The target is a putative DNA-binding protein from Brevibacillus, or possibly one domain of it.

Target sequence: MILLETVGQRIRKLRKANNWTQEQFANRVNVSPQKVSNWERDYTSPSVEDIARIAQICNTESDYILTGRTSPLTSSAKSDKHLSEFENLFFFELDKLSEEDKKKALEHVRYLRYIAEQQK

Starting sequence of the 63-residue minibinder: SNLSPRESREIGMEIMELMSDAARIMSLRQMRREIEKNAKSLSPRAVLIARAALSKGYVEANQ

In silico complex, binder last:
């Protein structure tokens, strides 16, 4: 029986394939080592920006990290495609949300905008 | 209560616009902290969507 890999498990595999410690990997991604540890344990989820940087640094595709559906062997990702890939992933994930969750996400973002305005 | 594909994309565009506006005011680190503080009230996918919009706003600000 094959168990379903998580995003965190794929990140760990990519890090180990490059012989990096969590600290070395975190420095390359520009995050804390604790954040890498939390991703790999599935305690938190990386941002889409973080996923794009991981894909670039590890020479793989963001889609592999998110879903595991493409080959982990890659240099096929082109550097100038990271922004368009980001947009595709954003709408791809948005389309999977229920109507209720889409509205909750919008409401949350409105709240974050409000909080930002209060800190001016 | 059922969203058309067009309405769904309009929600996504509004999310991206709002987060782009917020990115001009609040640092990326502060915004990530606020998202994480509220993450348990959202589904994991909704959290991912909010983080995606934030990341896009900061990338655009650096272009």
């Amino acid at each position: 029986m094959i168990l379903l890999e998580t995003v965190g498990q794929r990140i760990r595999k990519l890090r180990k394939a490059n012989n990096w410690t969590q600290e070395q990997f975190a420095n390359r991604v520009n995050v804390s080592p604790q954040k890498v540890s939390n991703w790999e344990r599935d305690y938190t989820s990386p941002s889409v920006e973080d996923i794009a940087r991981i894909a670039q640094i590890c020479n793989t595709e963001s889609d592999y990290i998110l879903t595991g559906r493409t080959s982990p062997l890659t240099s096929s990702a082109k550097s100038d495609k990271h922004l368009s890939e980001f947009e595709n992933l954003f709408f791809f994930e948005l389309d999977k949300l229920s109507e209720e969750d889409k509205k909750k996400a919008l409401e949350h973002v409105r709240y974050l905008r409000y909080i930002a305005e209060q800190q001016k | 209560s059922n969203l058309s594909p067009r309405e769904s994309r309009e929600i996504g565009m509004e999310i991206m616009e709002l987060m782009s506006d917020a990115a001009r005011i609040m640092s990326l680190r502060q915004m990530r902290r606020e998202i994480e503080k509220n993450a348990k009230s959202l589904s994991p996918r909704a959290v991912l969507i909010a983080r995606a919009a934030l990341s896009k706003g900061y990338v655009e600000a650096n272009q």

All structures described here are computed, and every stated effect on binding rests on a calculated assessment of the interface rather than on experiment.

The first mutant, S1T+A22E, alters the binder's N-terminal residue and a position in its first helix. The starting design cannot be placed reliably on the target, so neither Ser1 nor Ala22 has known contacts. The mutant underperforms in silico. Its own placement is just as uncertain, which leaves no structural explanation, and the starting design remains the parent sequence.

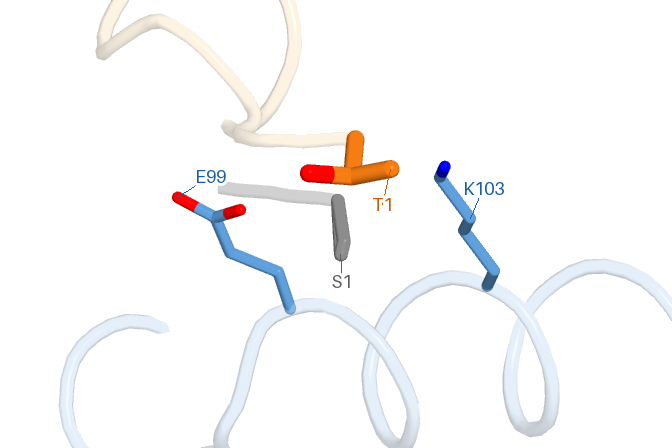
The S1T site beside target Glu99 and Lys103, with the old side chain in gray, the new one in orange and the target's residues in blue. Only one of the repeated predictions is pictured each time, with dashes for its possible hydrogen bonds; the text counts only contacts that most of the models share.

S1D+E14F puts an acid at the N terminus and exchanges one in the first helix for an aromatic ring, again at positions whose partners cannot be assigned. The calculation disfavors this pair. No dependable binding mode emerges, and the loss cannot be divided between the two mutations.

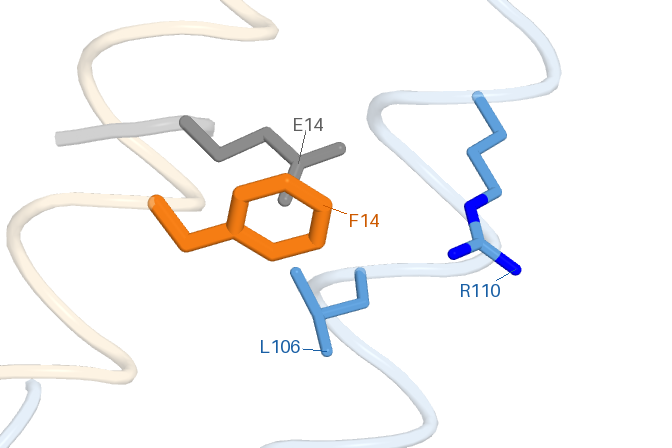
The E14F site with target Leu106 and Arg110.

R51L replaces an arginine in the binder's third helix, likewise without known contacts, with leucine. This mutant is predicted to bind more tightly and becomes the parent sequence. The complex now has a defined arrangement, in which Leu51 rests against target Val48. A nonpolar side chain that suits a helix is probably easier to accommodate near this surface than a long, charged one.

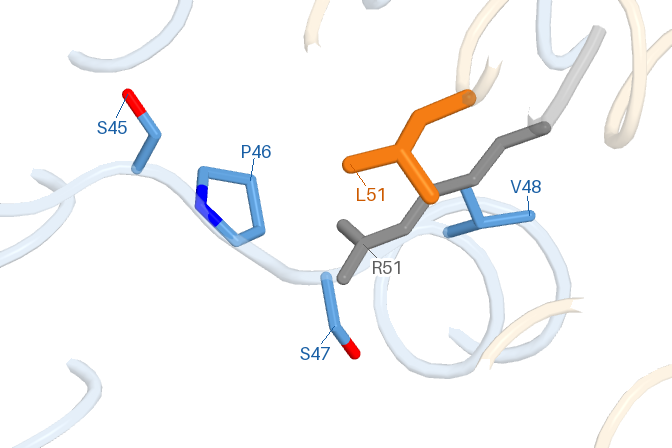
The R51L site beside target Ser45, Pro46, Ser47 and Val48.

M19K introduces a charge in the first helix, where binder Met19 lies against target Val109 and Leu112. Predicted binding is much weaker, and the model no longer settles on a position for the binder. Lysine resembles methionine in length and flexibility, but its amino group needs water or a polar partner, and these aliphatic target residues would offer neither.

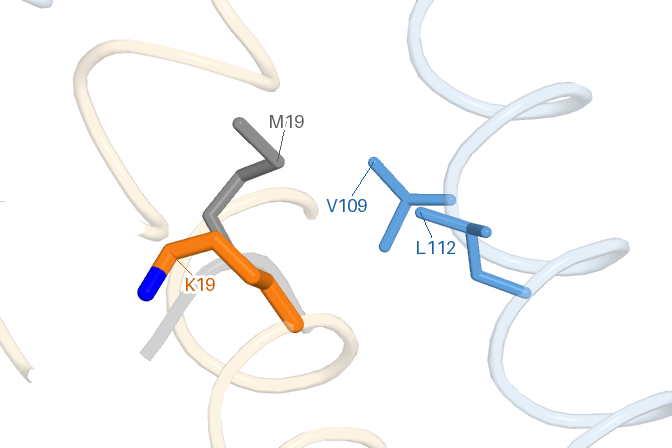
The M19K site with target Val109 and Leu112.

In G12W+I25W, two first-helix residues become tryptophan. Binder Gly12 only grazes target Phe90, Phe91 and Leu94, while Ile25 contacts target Ala116, Glu117 and Lys120. The calculation strongly disfavors the mutant and yields no trustworthy complex. Crowding is a plausible cause, since a glycine facing the target may leave little room for an indole ring, although either mutation could be responsible.

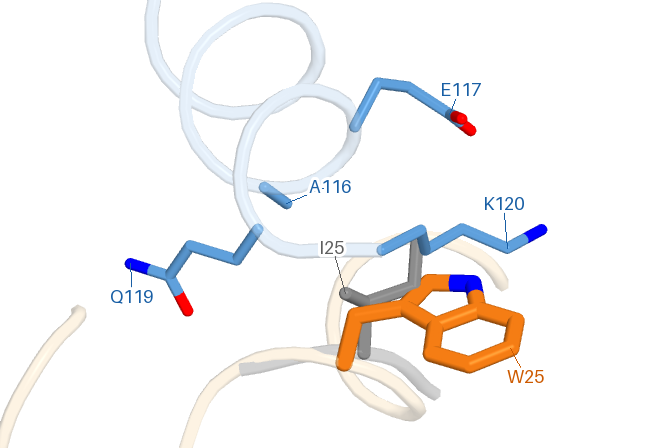
The I25W site, superposed on the parent complex, with target Ala116, Glu117, Gln119 and Lys120.

The next mutant is A22I+L28E. Binder Ala22 is just within reach of target Leu112, Arg113 and Ala116, whereas Leu28, in the second helix, makes no lasting contact with the target. The pair outperforms the parent sequence in silico, and both mutations are carried forward. Ile22 fits firmly against the residues that alanine only brushed, while Glu28 still has no consistent partner. Elsewhere, binder Asn2 gains a contact with target Glu99, and binder Met19, Met26 and Ala46 lose theirs with target Leu112, Ile115 and Leu97, respectively. Better filling of the space at position 22 is the natural interpretation, but neither mutation is tested alone.

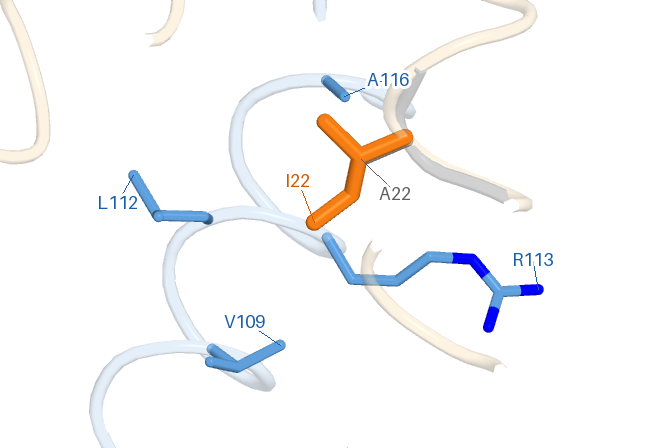
The A22I site, with parent and mutant superposed, among target Val109, Leu112, Arg113 and Ala116.

I11N+L48M combines a polar residue in the first helix with a conservative exchange in the third. Binder Ile11 leans on target Lys102 and Leu106, and binder Leu48 has no regular contact with the target. This mutant is expected to bind far more weakly, and its placement becomes unreliable. Asparagine would be a poor substitute against a leucine and the hydrocarbon stem of a lysine, though an effect of Met48 cannot be excluded.

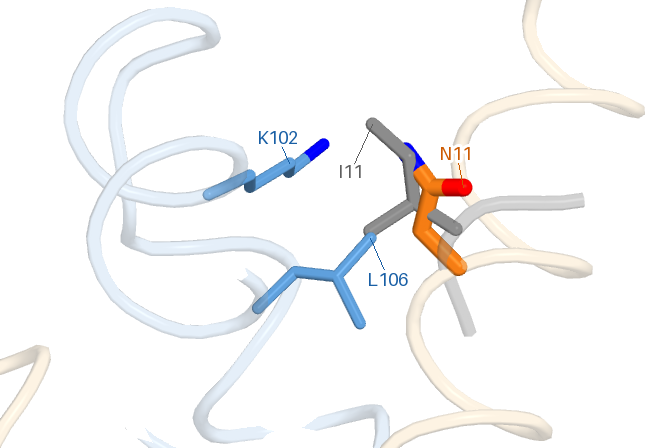
The I11N site with target Lys102 and Leu106.

I11K+L51A again replaces the isoleucine that touches target Lys102 and Leu106, and also shortens binder Leu51, which in the current parent sequence no longer contacts the target consistently. The result is weaker predicted binding. Lys11 forms a salt bridge with target Glu99, and Ala51 remains without a stable partner. The binder also shifts, separating its Asn2, Leu42 and Arg45 from target Glu99, His108 and Lys96, respectively. The new ion pair apparently does not make up for what is lost, and both mutants at position 11 are consistent with a preference for a nonpolar side chain there.

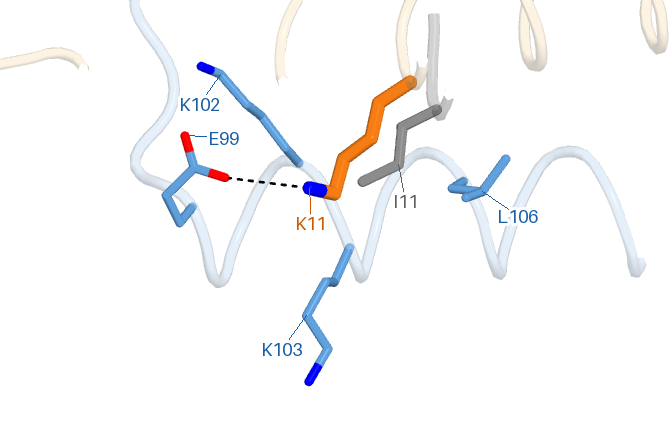
The I11K site with target Glu99, Lys102, Lys103 and Leu106.

S8R changes a first-helix serine that sits against target Lys102 and hydrogen-bonds to it. The mutant is disfavored by the calculation. Arg8 still touches the lysine, but the hydrogen bond gives way to a close approach of like charges. That exchange probably outweighs a new backbone hydrogen bond between binder Leu3 and target Glu99.

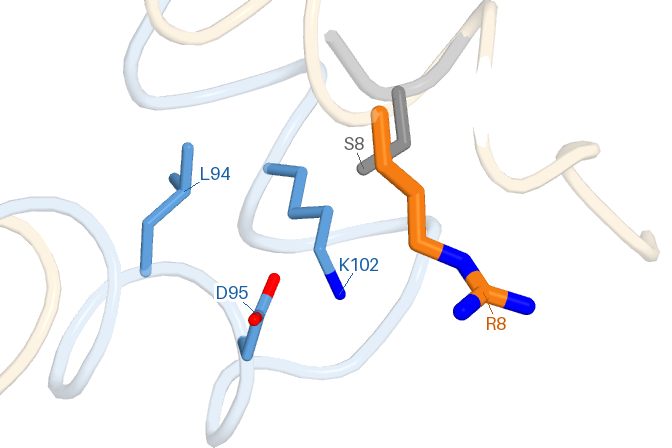
The S8R site with target Leu94, Asp95 and Lys102.

With I15T, the first helix receives a threonine where the isoleucine nestles among target Phe90, Ala105 and Leu106. In silico the mutant underperforms by a wide margin, and no convincing binding mode remains. Threonine keeps the branched shape of isoleucine but is smaller and carries a hydroxyl group. It would likely leave this hydrophobic site underfilled while burying a polar atom.

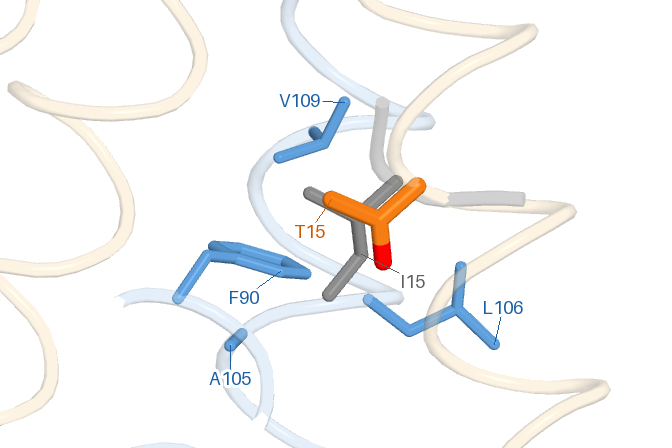
The I15T site, overlaid on the parent complex, with target Phe90, Ala105, Leu106 and Val109.

E14Y concerns a binder residue with a double role, as Glu14 lies along target Leu106 and forms a salt bridge with target Arg110. The tyrosine mutant is predicted to bind much more weakly. Its ring preserves the contact with Leu106, and binder Leu3 gains a backbone hydrogen bond to target Glu99, but the salt bridge disappears. Nonpolar contact alone seems to be insufficient at this position.

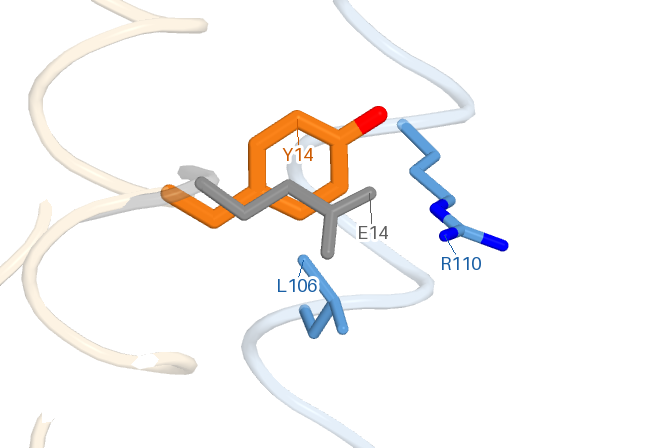
The E14Y site with target Leu106 and Arg110.

E14G removes the same side chain, with its contacts to target Leu106 and Arg110, altogether. This mutant also underperforms in silico, though less severely than the tyrosine. Gly14 scarcely reaches Leu106 and cannot pair with Arg110, and binder Asn2 loses touch with target Glu99. Every replacement of Glu14, including the earlier phenylalanine in a double mutant, removes the negative charge and fares worse, which suggests that the salt bridge matters. The contacts do not explain why tyrosine costs more than glycine.

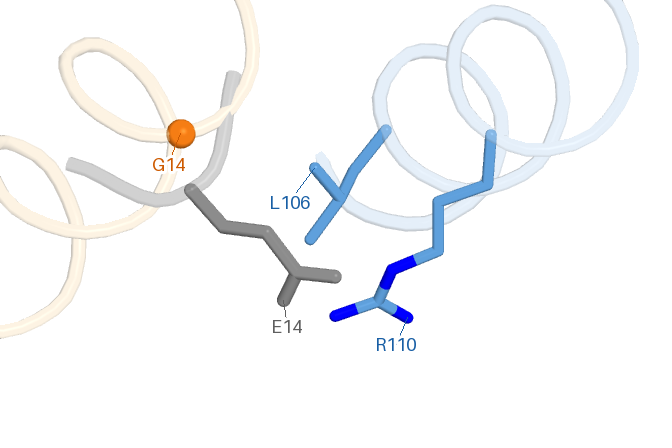
The E14G site with target Leu106 and Arg110.

R9Q neutralizes a first-helix arginine that rests on target Phe91. The calculation disfavors the change. Gln9 keeps the contact with the ring, while binder Asn2 again parts from target Glu99. Arginine may interact better with an aromatic face through its positive charge, but the contacts give no firm explanation.

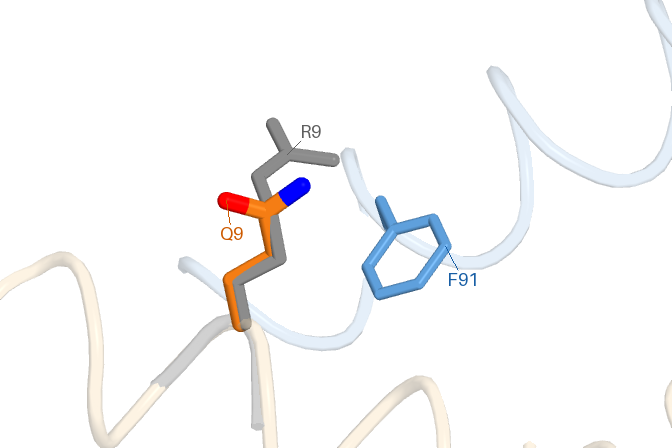
The R9Q site beside target Phe91.

I22D places a short acidic side chain where binder Ile22 meets target Leu112, Arg113 and Ala116. Predicted binding weakens sharply, and the binder can no longer be positioned with confidence. Despite the nearby arginine, the site appears to call for nonpolar bulk. That reading agrees with the earlier gain that accompanied isoleucine and the loss that accompanied glutamate, although both came in double mutants.

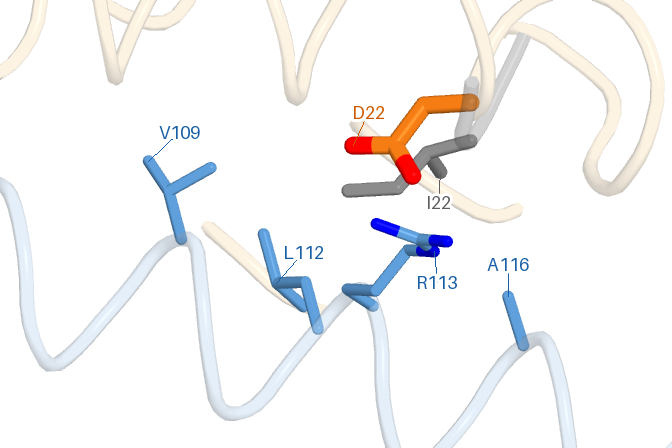
The I22D site, superposed on the parent complex, with target Val109, Leu112, Arg113 and Ala116.

N38E+L51P alters the second and third helices. Binder Asn38 touches target His108, whereas Leu51 has no persistent partner on the target. The mutant is heavily disfavored by the calculation, with no well-defined complex. Proline lacks the backbone NH needed within a helix and may distort the third one regardless of side-chain contacts, but its effect cannot be separated from that of the new charge at position 38.

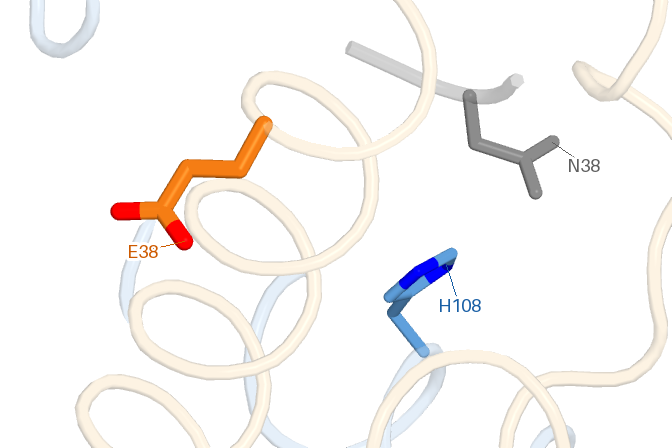
The N38E site, overlaid on the parent complex, beside target His108.

In M26F+P44I, phenylalanine replaces a binder loop methionine that contacts target Ala116, and isoleucine replaces a third-helix proline that does not reliably touch the target. This mutant is predicted to bind far more tightly, and both mutations are retained. Phe26 spreads across target Leu112, Ile115, Ala116 and Gln119, and Ile44 settles against target Asp101, Lys104 and Ala105. The binder repositions, so that its Ile15 reaches target Leu94 and its Met16 reaches target Phe86. Its Asn2, Leu42 and Arg45 give up their contacts with target Glu99, His108 and Lys96, and its Glu28 comes close to the like charge of target Glu49. The broader nonpolar contact probably outweighs these costs, although the gain cannot be credited to either mutation alone.

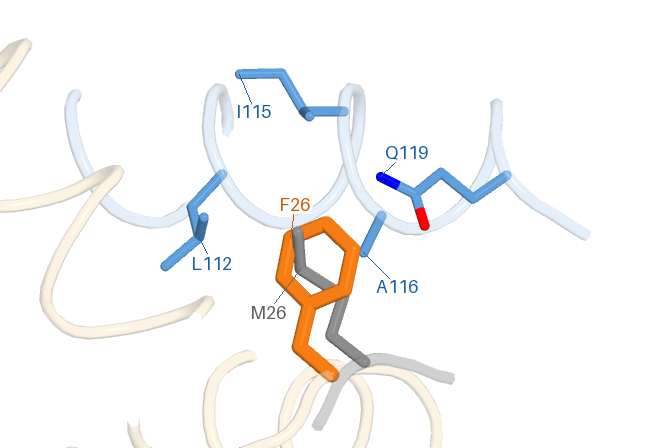
The M26F site, with parent and mutant superposed, among target Leu112, Ile115, Ala116 and Gln119.

The best design overall is therefore R51L+A22I+L28E+M26F+P44I, which greatly outperforms the starting design in silico and has a confidently predicted interface.

Final sequence: SNLSPRESREIGMEIMELMSDIARIFSERQMRREIEKNAKSLSIRAVLIALAALSKGYVEANQ

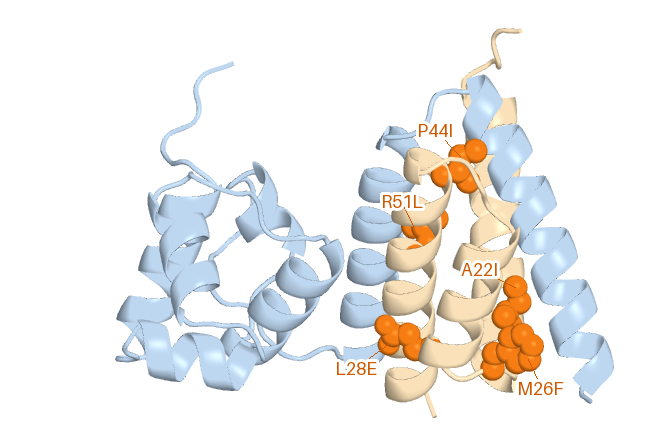
The whole final complex, with the target in pale blue, the binder in pale orange and the side chains that differ from the start as orange spheres.

The predictions favor a binder that covers the target's helical surface from Phe86 to Ala116 with well-fitted nonpolar side chains. In the binder's first helix, Ile15 against target Phe90, Leu94, Ala105 and Leu106, Met19 against Phe90 and Val109, and Ile22 against Leu112 and Arg113 have the clearest support, with weaker evidence for Ile11 against Lys102 and Leu106. An aromatic residue at binder position 26 and an aliphatic one at 44 are favored as a pair. Leucine is preferred to arginine at binder position 51, which in the final model meets target Phe90, Glu93 and Leu94. Binder Leu54 and Tyr58 extend the contact around target Phe86, although neither is tested by mutation.

Among polar residues, the calculations favor an acid at binder position 14 facing target Arg110, a small hydrogen-bonding residue at 8 facing target Lys102, and arginine over glutamine at 9. They disfavor polar or charged side chains at binder positions 15, 19 and 22, and a positive charge at 8. On the less certain evidence of double mutants, they also argue against polar residues at 11, paired tryptophans at 12 and 25, and proline at 51.